User: The target is carbon monoxide dehydrogenase subunit G from Pseudomonadota, possibly a single domain of it, and the binder is a nanobody.

Target: MDITGEIRLPATRQEVWDLLNDPAILQQCIPGCTAIEKRNPTEFFANITAKVGPVTSSFSTQLTIDDLHPPESYTLTGKGQGKSTGMAKGSVKILLLAEGAETCLQYTSTMKISGKLAQVGSRLMTATAKKWIEKFFIALEQTIKER

Starting design: QVQLQESGGGLVQPGSSLRLSCAASGFTFSKYSMHWVRQAPGKGPEWVSIIFGRGGNTNYATSVKGRFSISRDNPSKTLYLQMNSLRPEDSAVYYCARPDQPQGLVFVDLGDFAYRGQGTQVTVSS

Backbone model:
Amino acid sequence: MDITGEIRLPATRQEVWDLLNDPAILQQCIPGCTAIEKRNPTEFFANITAKVGPVTSSFSTQLTIDDLHPPESYTLTGKGQGKSTGMAKGSVKILLLAEGAETCLQYTSTMKISGKLAQVGSRLMTATAKKWIEKFFIALEQTIKER
Amino acid sequence: QVQLQESGGGLVQPGSSLRLSCAASGFTFSKYSMHWVRQAPGKGPEWVSIIFGRGGNTNYATSVKGRFSISRDNPSKTLYLQMNSLRPEDSAVYYCARPDQPQGLVFVDLGDFAYRGQGTQVTVSS
């Protein structure tokens, strides 16, 4: 499952960078995130609950940051383990382009999903992932506007 | 009218290189991310690579990372794919593709590509 996107955000590149690297902001913006912890500068731990059709799962997720170039780009590599529903793993490459007082965020991601969760079919899984990602960026934009 | 025309395919031996081209017209080329997608006989489409319209950011499918390089020339409205160290599993029809909107999400397995060309055949055989 491959997803790309380009989102314009009404904040400076540094502001967007700081928000994307703040665990409190991430917990607030990530749908279904019940806990998030920054273990060190390149490693996050998160608990995320997601529903895909009839299947609801809580994932224990470990995220690692690679290719870090503040405040411009990084790669986020992750693995999420559900209790009995399966596994998701993948990566996200993020690039921030400064455009005056605004930022153009470009991202690309790949994800593999296995186990019971994968049995719901690729169409439903992809549509769910699209909504999940859209909710994240809507929440991020609202956070920017309220600050 | 959006037009995309791929060229540069051929029959080559494993380990060879090929450079694909895609001529674009009928839209503001520099505004859109451009993609390569490939399809082997009896298989679904497989996304290969993206290049964004601004900033030149790129990404690749895991199966081609380190071997393929996507590029674009905005003045000539041309997209390229340099394919090195070709393998038999790279054999496919290669399409350049453009999404419907210049911004937003693109899901390869949902067919979010509004436009693609007729394709160019790449065959890698020993």

How does this design sit on the target?

Expert: All structures and binding effects here are inferred by computation, not observed. Numbering is sequential along each chain. In the nanobody's CDR3 loop, Gly104 and Val106 pair backbone to backbone with target Glu6 and Thr4 on a strand, while binder Leu105 and Phe107 lie between that strand and a helix. CDR2 covers the neighbouring sheet, where binder Arg54 forms a salt bridge with target Glu99. Each variant is compared with the template, meaning the best design so far.

User: What happens with valine in place of both Asn57 and Phe107 in the binder?

Expert: Asn57 hydrogen-bonds to target Lys93 and rests against Leu95, while Phe107 meets target Ile3, Thr126, Ala129 and Lys130. The pair is predicted to be deleterious, and no reliable pose emerges. Valine may be too short to span strand and helix, but the effects of the replacements cannot be separated.

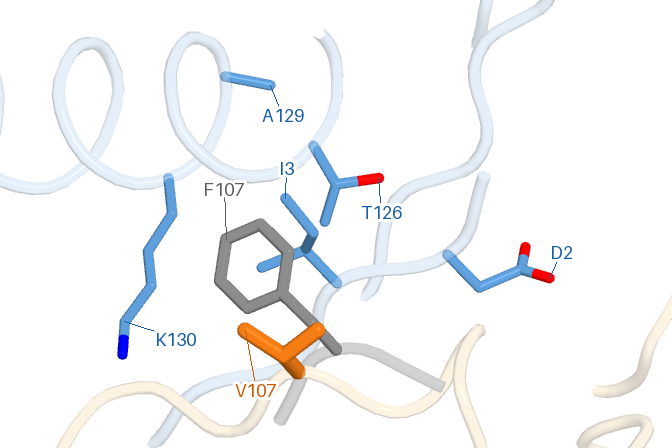
Valine (orange) in place of binder Phe107 (gray), with target Asp2, Ile3, Thr126, Ala129 and Lys130 in blue. The close-ups each come from a single predicted structure, whose polar contacts are dashed; the description keeps to bonds found in a majority of the models.

User: And aspartate in place of Arg54, with glutamine in place of Thr58?

Expert: Besides its salt bridge, Arg54 touches target Leu97, lies near Arg8 and bonds through its backbone to Gln106. The backbone of Thr58 bonds to target Lys93. This variant is predicted to be strongly deleterious and cannot be placed with confidence. Aspartate might repel target Glu99, though the glutamine could also contribute.

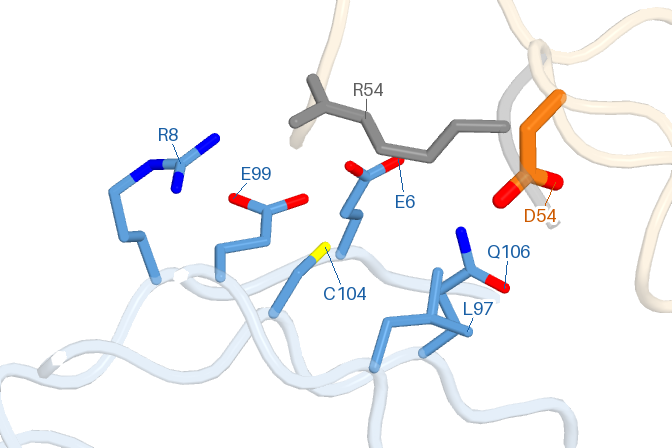
Aspartate in place of Arg54, overlaid on the earlier design's pose, with target Arg8, Leu97, Glu99 and Gln106.

User: What about serine in place of Gly53?

Expert: Gly53 has no consistent contact with the target. The replacement is predicted to be strongly beneficial and joins the template. Ser53 hydrogen-bonds to target Glu6 through both backbone and side chain, probably anchoring CDR2 with little added bulk. Elsewhere, binder Gln103 gains a bond to the backbone of target Arg8, while binder Phe52 loses touch with target Thr108.

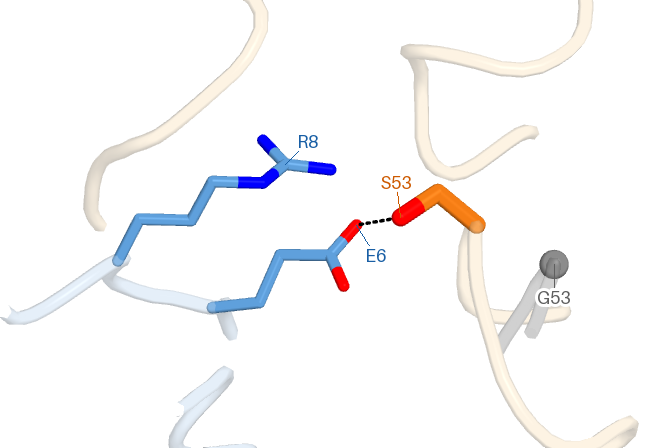
Serine in place of Gly53, with target Glu6 and Arg8.

User: How does asparagine in place of Phe52 fare?

Expert: Phe52 lies against target Gly5, Glu6 and Gln106. Asparagine is predicted to be strongly deleterious, leaving the pose uncertain. A small polar amide probably cannot cover the sheet as a broad aromatic ring does.

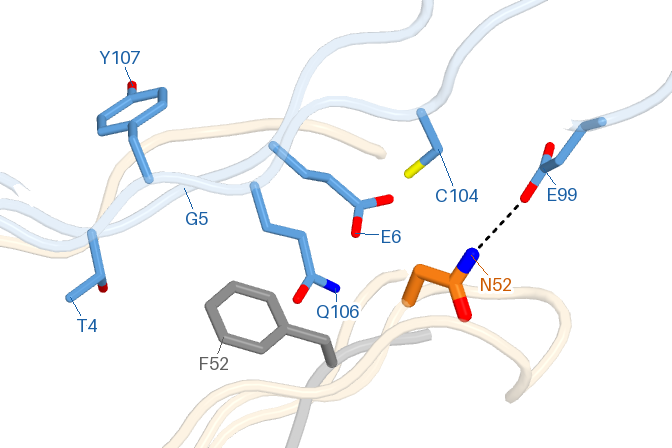
Asparagine in place of Phe52, with target Gly5, Glu6 and Gln106.

User: What of glutamate in place of Lys31, together with alanine in place of Thr58?

Expert: Lys31, in CDR1, only grazes target Arg8, and Thr58 has no persistent contact in this template. The combination is predicted to be beneficial, so both replacements carry forward. Neither new residue touches the target steadily, so contacts do not explain the gain. Less repulsion near target Arg8 is possible, but neither replacement is tested alone.

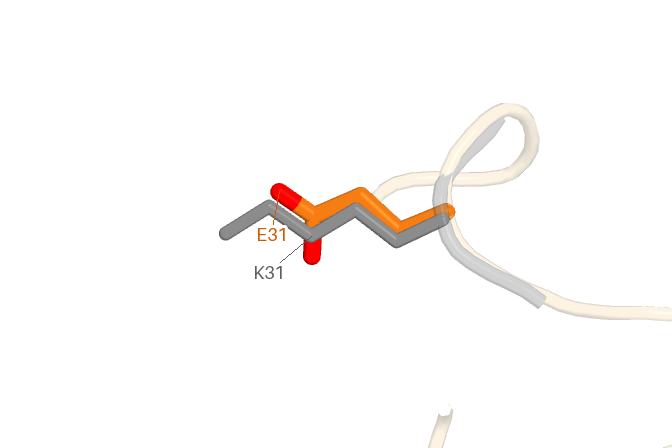
Glutamate in place of Lys31, with no target residue near enough to show.

User: Suppose there is histidine in place of Arg54?

Expert: Arg54 now leans on target Cys104 and Glu99, keeping its salt bridge and its backbone bond to target Gln106. Histidine is predicted to be deleterious. It retains the backbone bond and hydrogen-bonds to target Arg8, but the salt bridge and packing disappear. Arginine's reach and charge seem worth the nearby like charge.

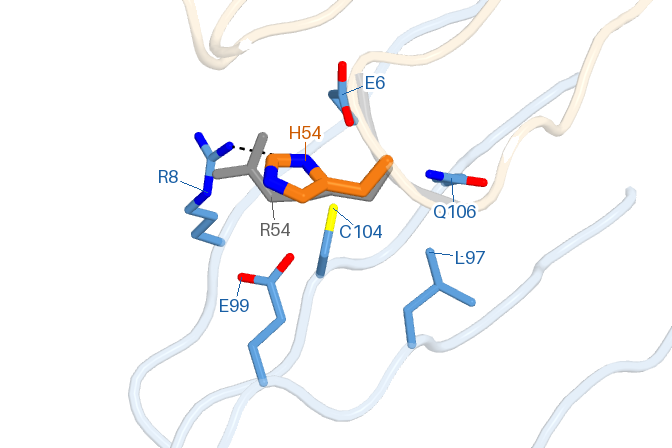
Histidine in place of Arg54, with target Arg8, Glu99, Cys104 and Gln106.

User: And tyrosine in place of Ser53?

Expert: Ser53 holds target Glu6 through its backbone and hydroxyl. The change is predicted to be strongly deleterious, with no dependable pose. Tyrosine also has a hydroxyl, but carries it on a large ring that probably does not fit here.

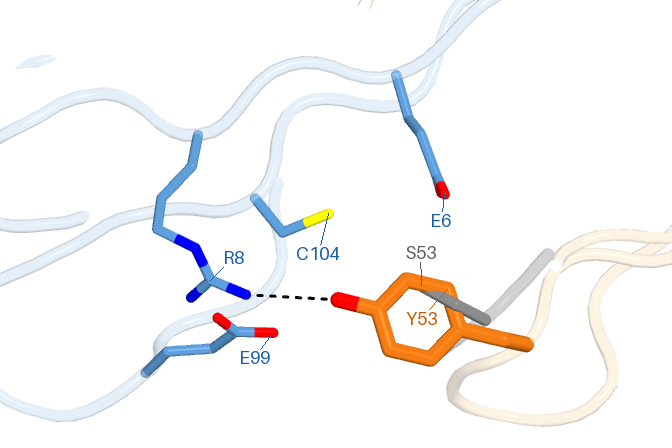
Tyrosine in place of Ser53, with target Glu6, Arg8, Glu99 and Cys104.

User: What does arginine in place of Phe52 do?

Expert: It removes the ring covering target Gly5, Glu6 and Gln106, and is predicted to be strongly deleterious. No trustworthy placement results. Although target Glu6 offers an opposite charge, the position appears to need flat, nonpolar packing more.

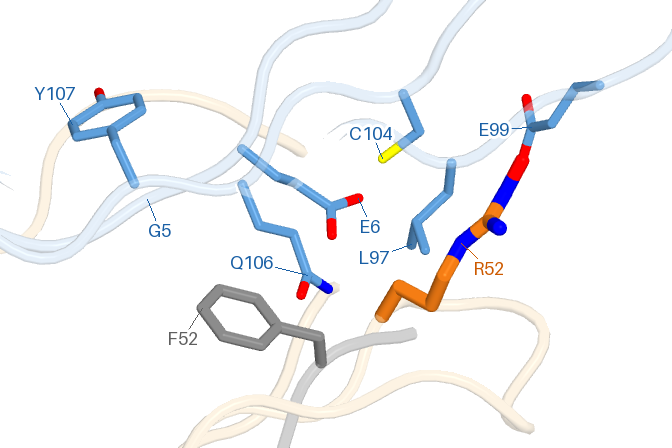
Arginine in place of Phe52, with target Gly5, Glu6, Glu99 and Gln106.

User: How about phenylalanine in place of Gly55?

Expert: Gly55 just brushes target Leu97. This replacement is predicted to be deleterious. The ring settles against target Leu97 and Glu99, but binder Asn57 loses contact with target Leu95. The loop may depend on glycine's small size or backbone freedom more than it profits from extra packing.

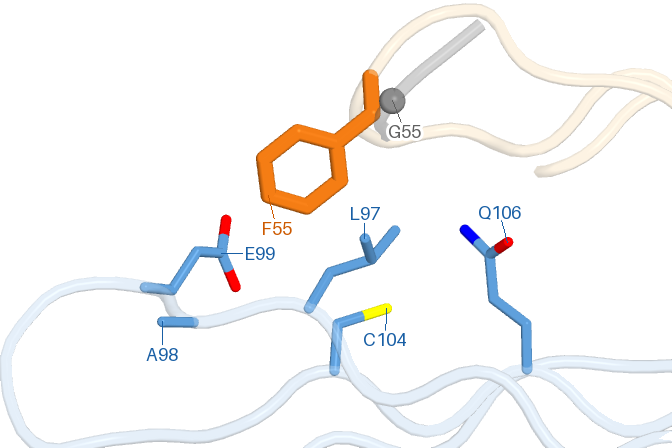
Phenylalanine in place of Gly55, with target Leu97, Ala98 and Glu99.

User: In CDR3, what happens with proline in place of Leu105?

Expert: Leu105 nestles among target Ile3, Gly5, Ile7, Tyr107, Ile133 and Phe137. Proline is predicted to be beneficial and enters the template. It touches a smaller patch, target Lys130 and Ile133, while binder Phe52 regains target Thr108 and binder Phe107 reaches target Met1. Proline restricts the backbone, which may hold the loop in a shape that seats the other side chains better.

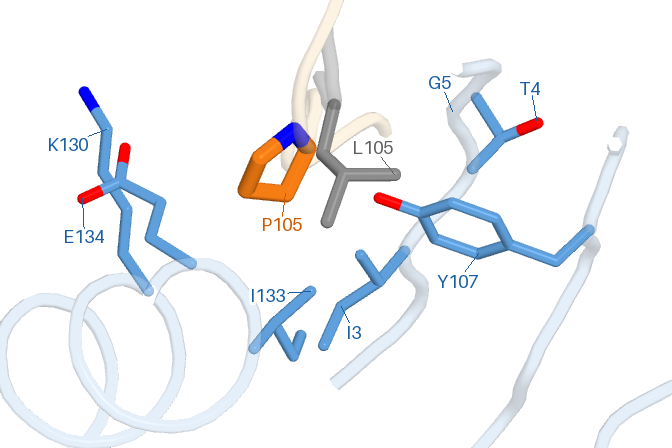
Proline in place of Leu105, with target Ile3, Tyr107, Lys130 and Ile133.

User: And arginine in place of Gln103?

Expert: Gln103 rests on target Ile7 and Arg8 and hydrogen-bonds to the latter's backbone. The variant is predicted to be deleterious. Only the contact with target Ile7 survives. The lost bond is a likely cause, perhaps compounded by positive charge near target Arg8.

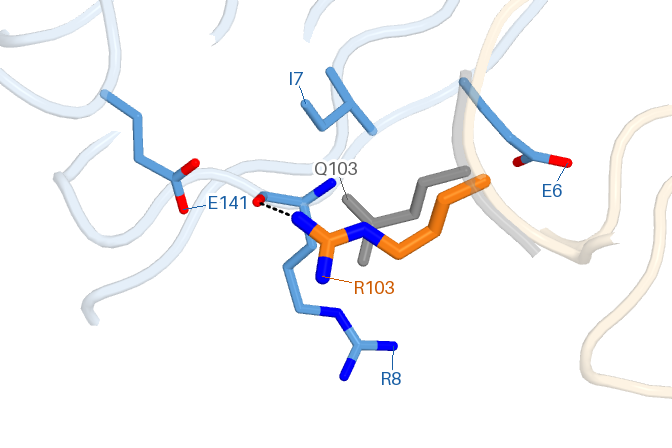
Arginine in place of Gln103, with target Glu6, Ile7, Arg8 and Glu141.

User: What about methionine in place of Phe107?

Expert: Phe107 spans target Met1, Ile3, Thr126, Ala129 and Lys130. Methionine is predicted to be neutral, and the template keeps phenylalanine. The new side chain still meets target Met1, Ile3 and Thr126, suggesting that a long hydrophobic group suffices without a ring.

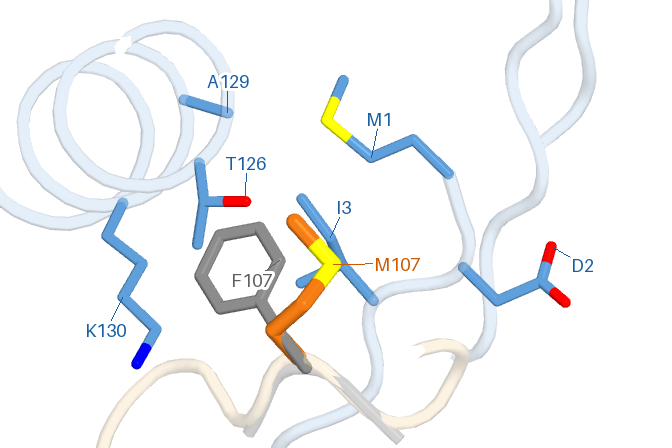
Methionine in place of Phe107, with target Met1, Ile3, Thr126, Ala129 and Lys130.

User: How does asparagine in place of Phe52 fare alongside methionine in place of Pro105?

Expert: Phe52 currently covers target Glu6, Gln106 and Thr108, and Pro105 touches target Lys130 and Ile133. Together, the replacements are predicted to be strongly deleterious. The nanobody shifts, with Asn52 bonding to target Glu99 and Met105 adding target Ile3 to proline's contacts. Binder Trp47 gains packing on the sheet, but binder Ser33 and Ser53 lose their backbone bonds to target Glu6, and binder Ile50 leaves target Thr4. Asparagine's earlier result makes it the likelier cause, while methionine's share is unknown.

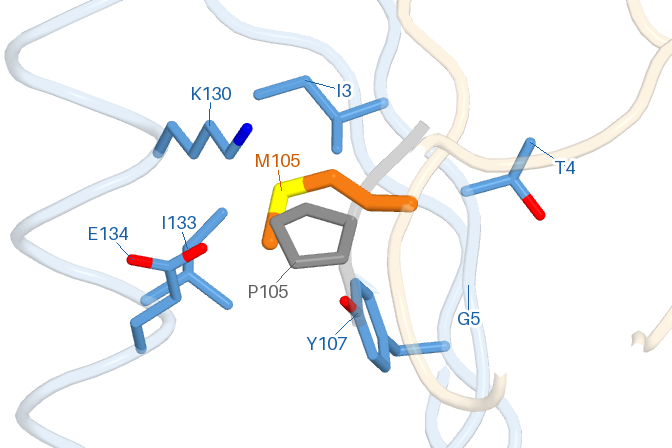
Methionine in place of Pro105, with target Ile3, Lys130 and Ile133.

User: And tryptophan in place of Phe52, with glycine in place of Gln103?

Expert: Phe52 has those same sheet contacts, and Gln103 engages target Ile7 and Arg8. This pairing is predicted to be deleterious. Trp52 preserves the packing and bonds to the backbone of target Gly5, while Gly103 trades glutamine's contacts for backbone pairing with target Glu6. Binder Ser33, Asn57 and Asn59 lose their respective links to target Glu6, Leu95 and Thr108. The bigger ring, the missing glutamine or both could be responsible.

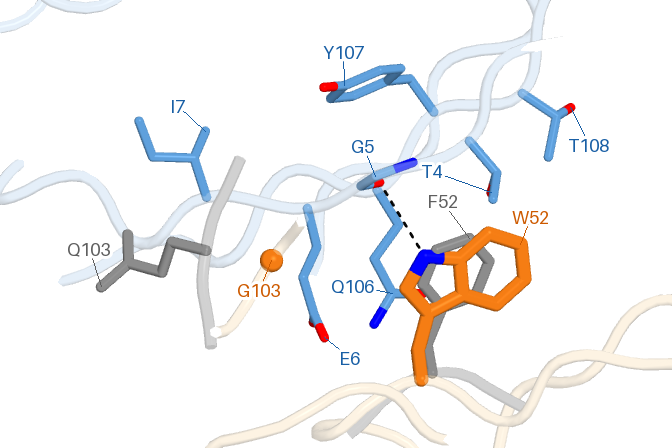
Tryptophan in place of Phe52 and glycine in place of Gln103, with target Gly5, Glu6, Ile7, Gln106 and Thr108.

User: What does tyrosine in place of Ile50 do?

Expert: Ile50 sits against target Thr4. Tyrosine is predicted to be strongly deleterious. It keeps that contact and hydrogen-bonds to target Thr4 and Thr108, yet binder Ser33 loses its bond to target Glu6, and binder Phe52 and Arg54 come away from target Thr108 and Cys104, respectively. The extra bulk may wedge the surrounding interface apart.

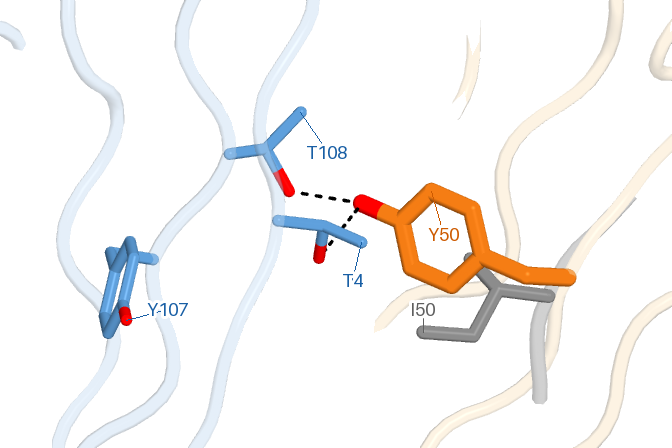
Tyrosine in place of Ile50, with target Thr4, Tyr107 and Thr108.

User: How about lysine in place of Pro102?

Expert: Pro102 makes only glancing contact with target Glu6. The replacement is predicted to be neutral and is not carried forward. Lysine also just skims that residue, so its charge apparently finds little use.

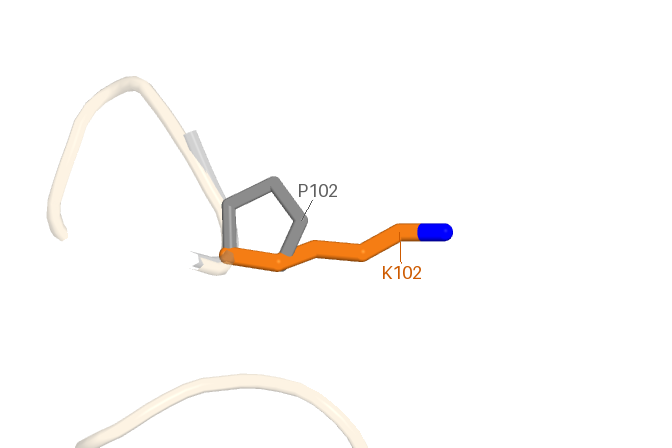
Lysine in place of Pro102, with no target residue near enough to show.

User: Which design comes out best overall?

Expert: It has glutamate in place of Lys31, serine in place of Gly53, alanine in place of Thr58 and proline in place of Leu105. Relative to the start, this set is predicted to be strongly beneficial, and the interface is modelled with confidence.

Final design: QVQLQESGGGLVQPGSSLRLSCAASGFTFSEYSMHWVRQAPGKGPEWVSIIFSRGGNANYATSVKGRFSISRDNPSKTLYLQMNSLRPEDSAVYYCARPDQPQGPVFVDLGDFAYRGQGTQVTVSS

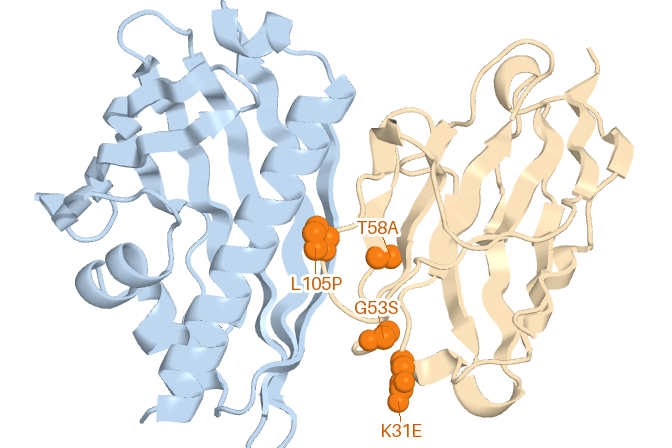
The whole final complex, with the target pale blue, the binder pale orange and side chains that differ from the start as orange spheres.

User: What does this target want from a binder?

Expert: The predictions favor a CDR3 that runs along the target's first strand, with binder Gly104, Val106 and Val108 bonding to the backbones of target Glu6, Thr4 and Asp2. Around that pairing, they favor glutamine at binder position 103 to reach the backbone of target Arg8, proline at 105 against the helix, and a sizeable hydrophobic residue, phenylalanine or methionine, at 107.

In CDR2, they favor a compact nonpolar isoleucine at 50, phenylalanine at 52 across the sheet, a small serine at 53 bonding to target Glu6, and arginine at 54 pairing with target Glu99. Binder Glu31 and Ala58 are supported only as a pair, and position 102 accepts proline or lysine.

They disfavor bulky rings at binder positions 50, 53 and 55, asparagine or arginine at 52, arginine at 103, and giving up the salt bridge at 54. In these models, new contacts often fail to help when they disturb those already holding the sheet.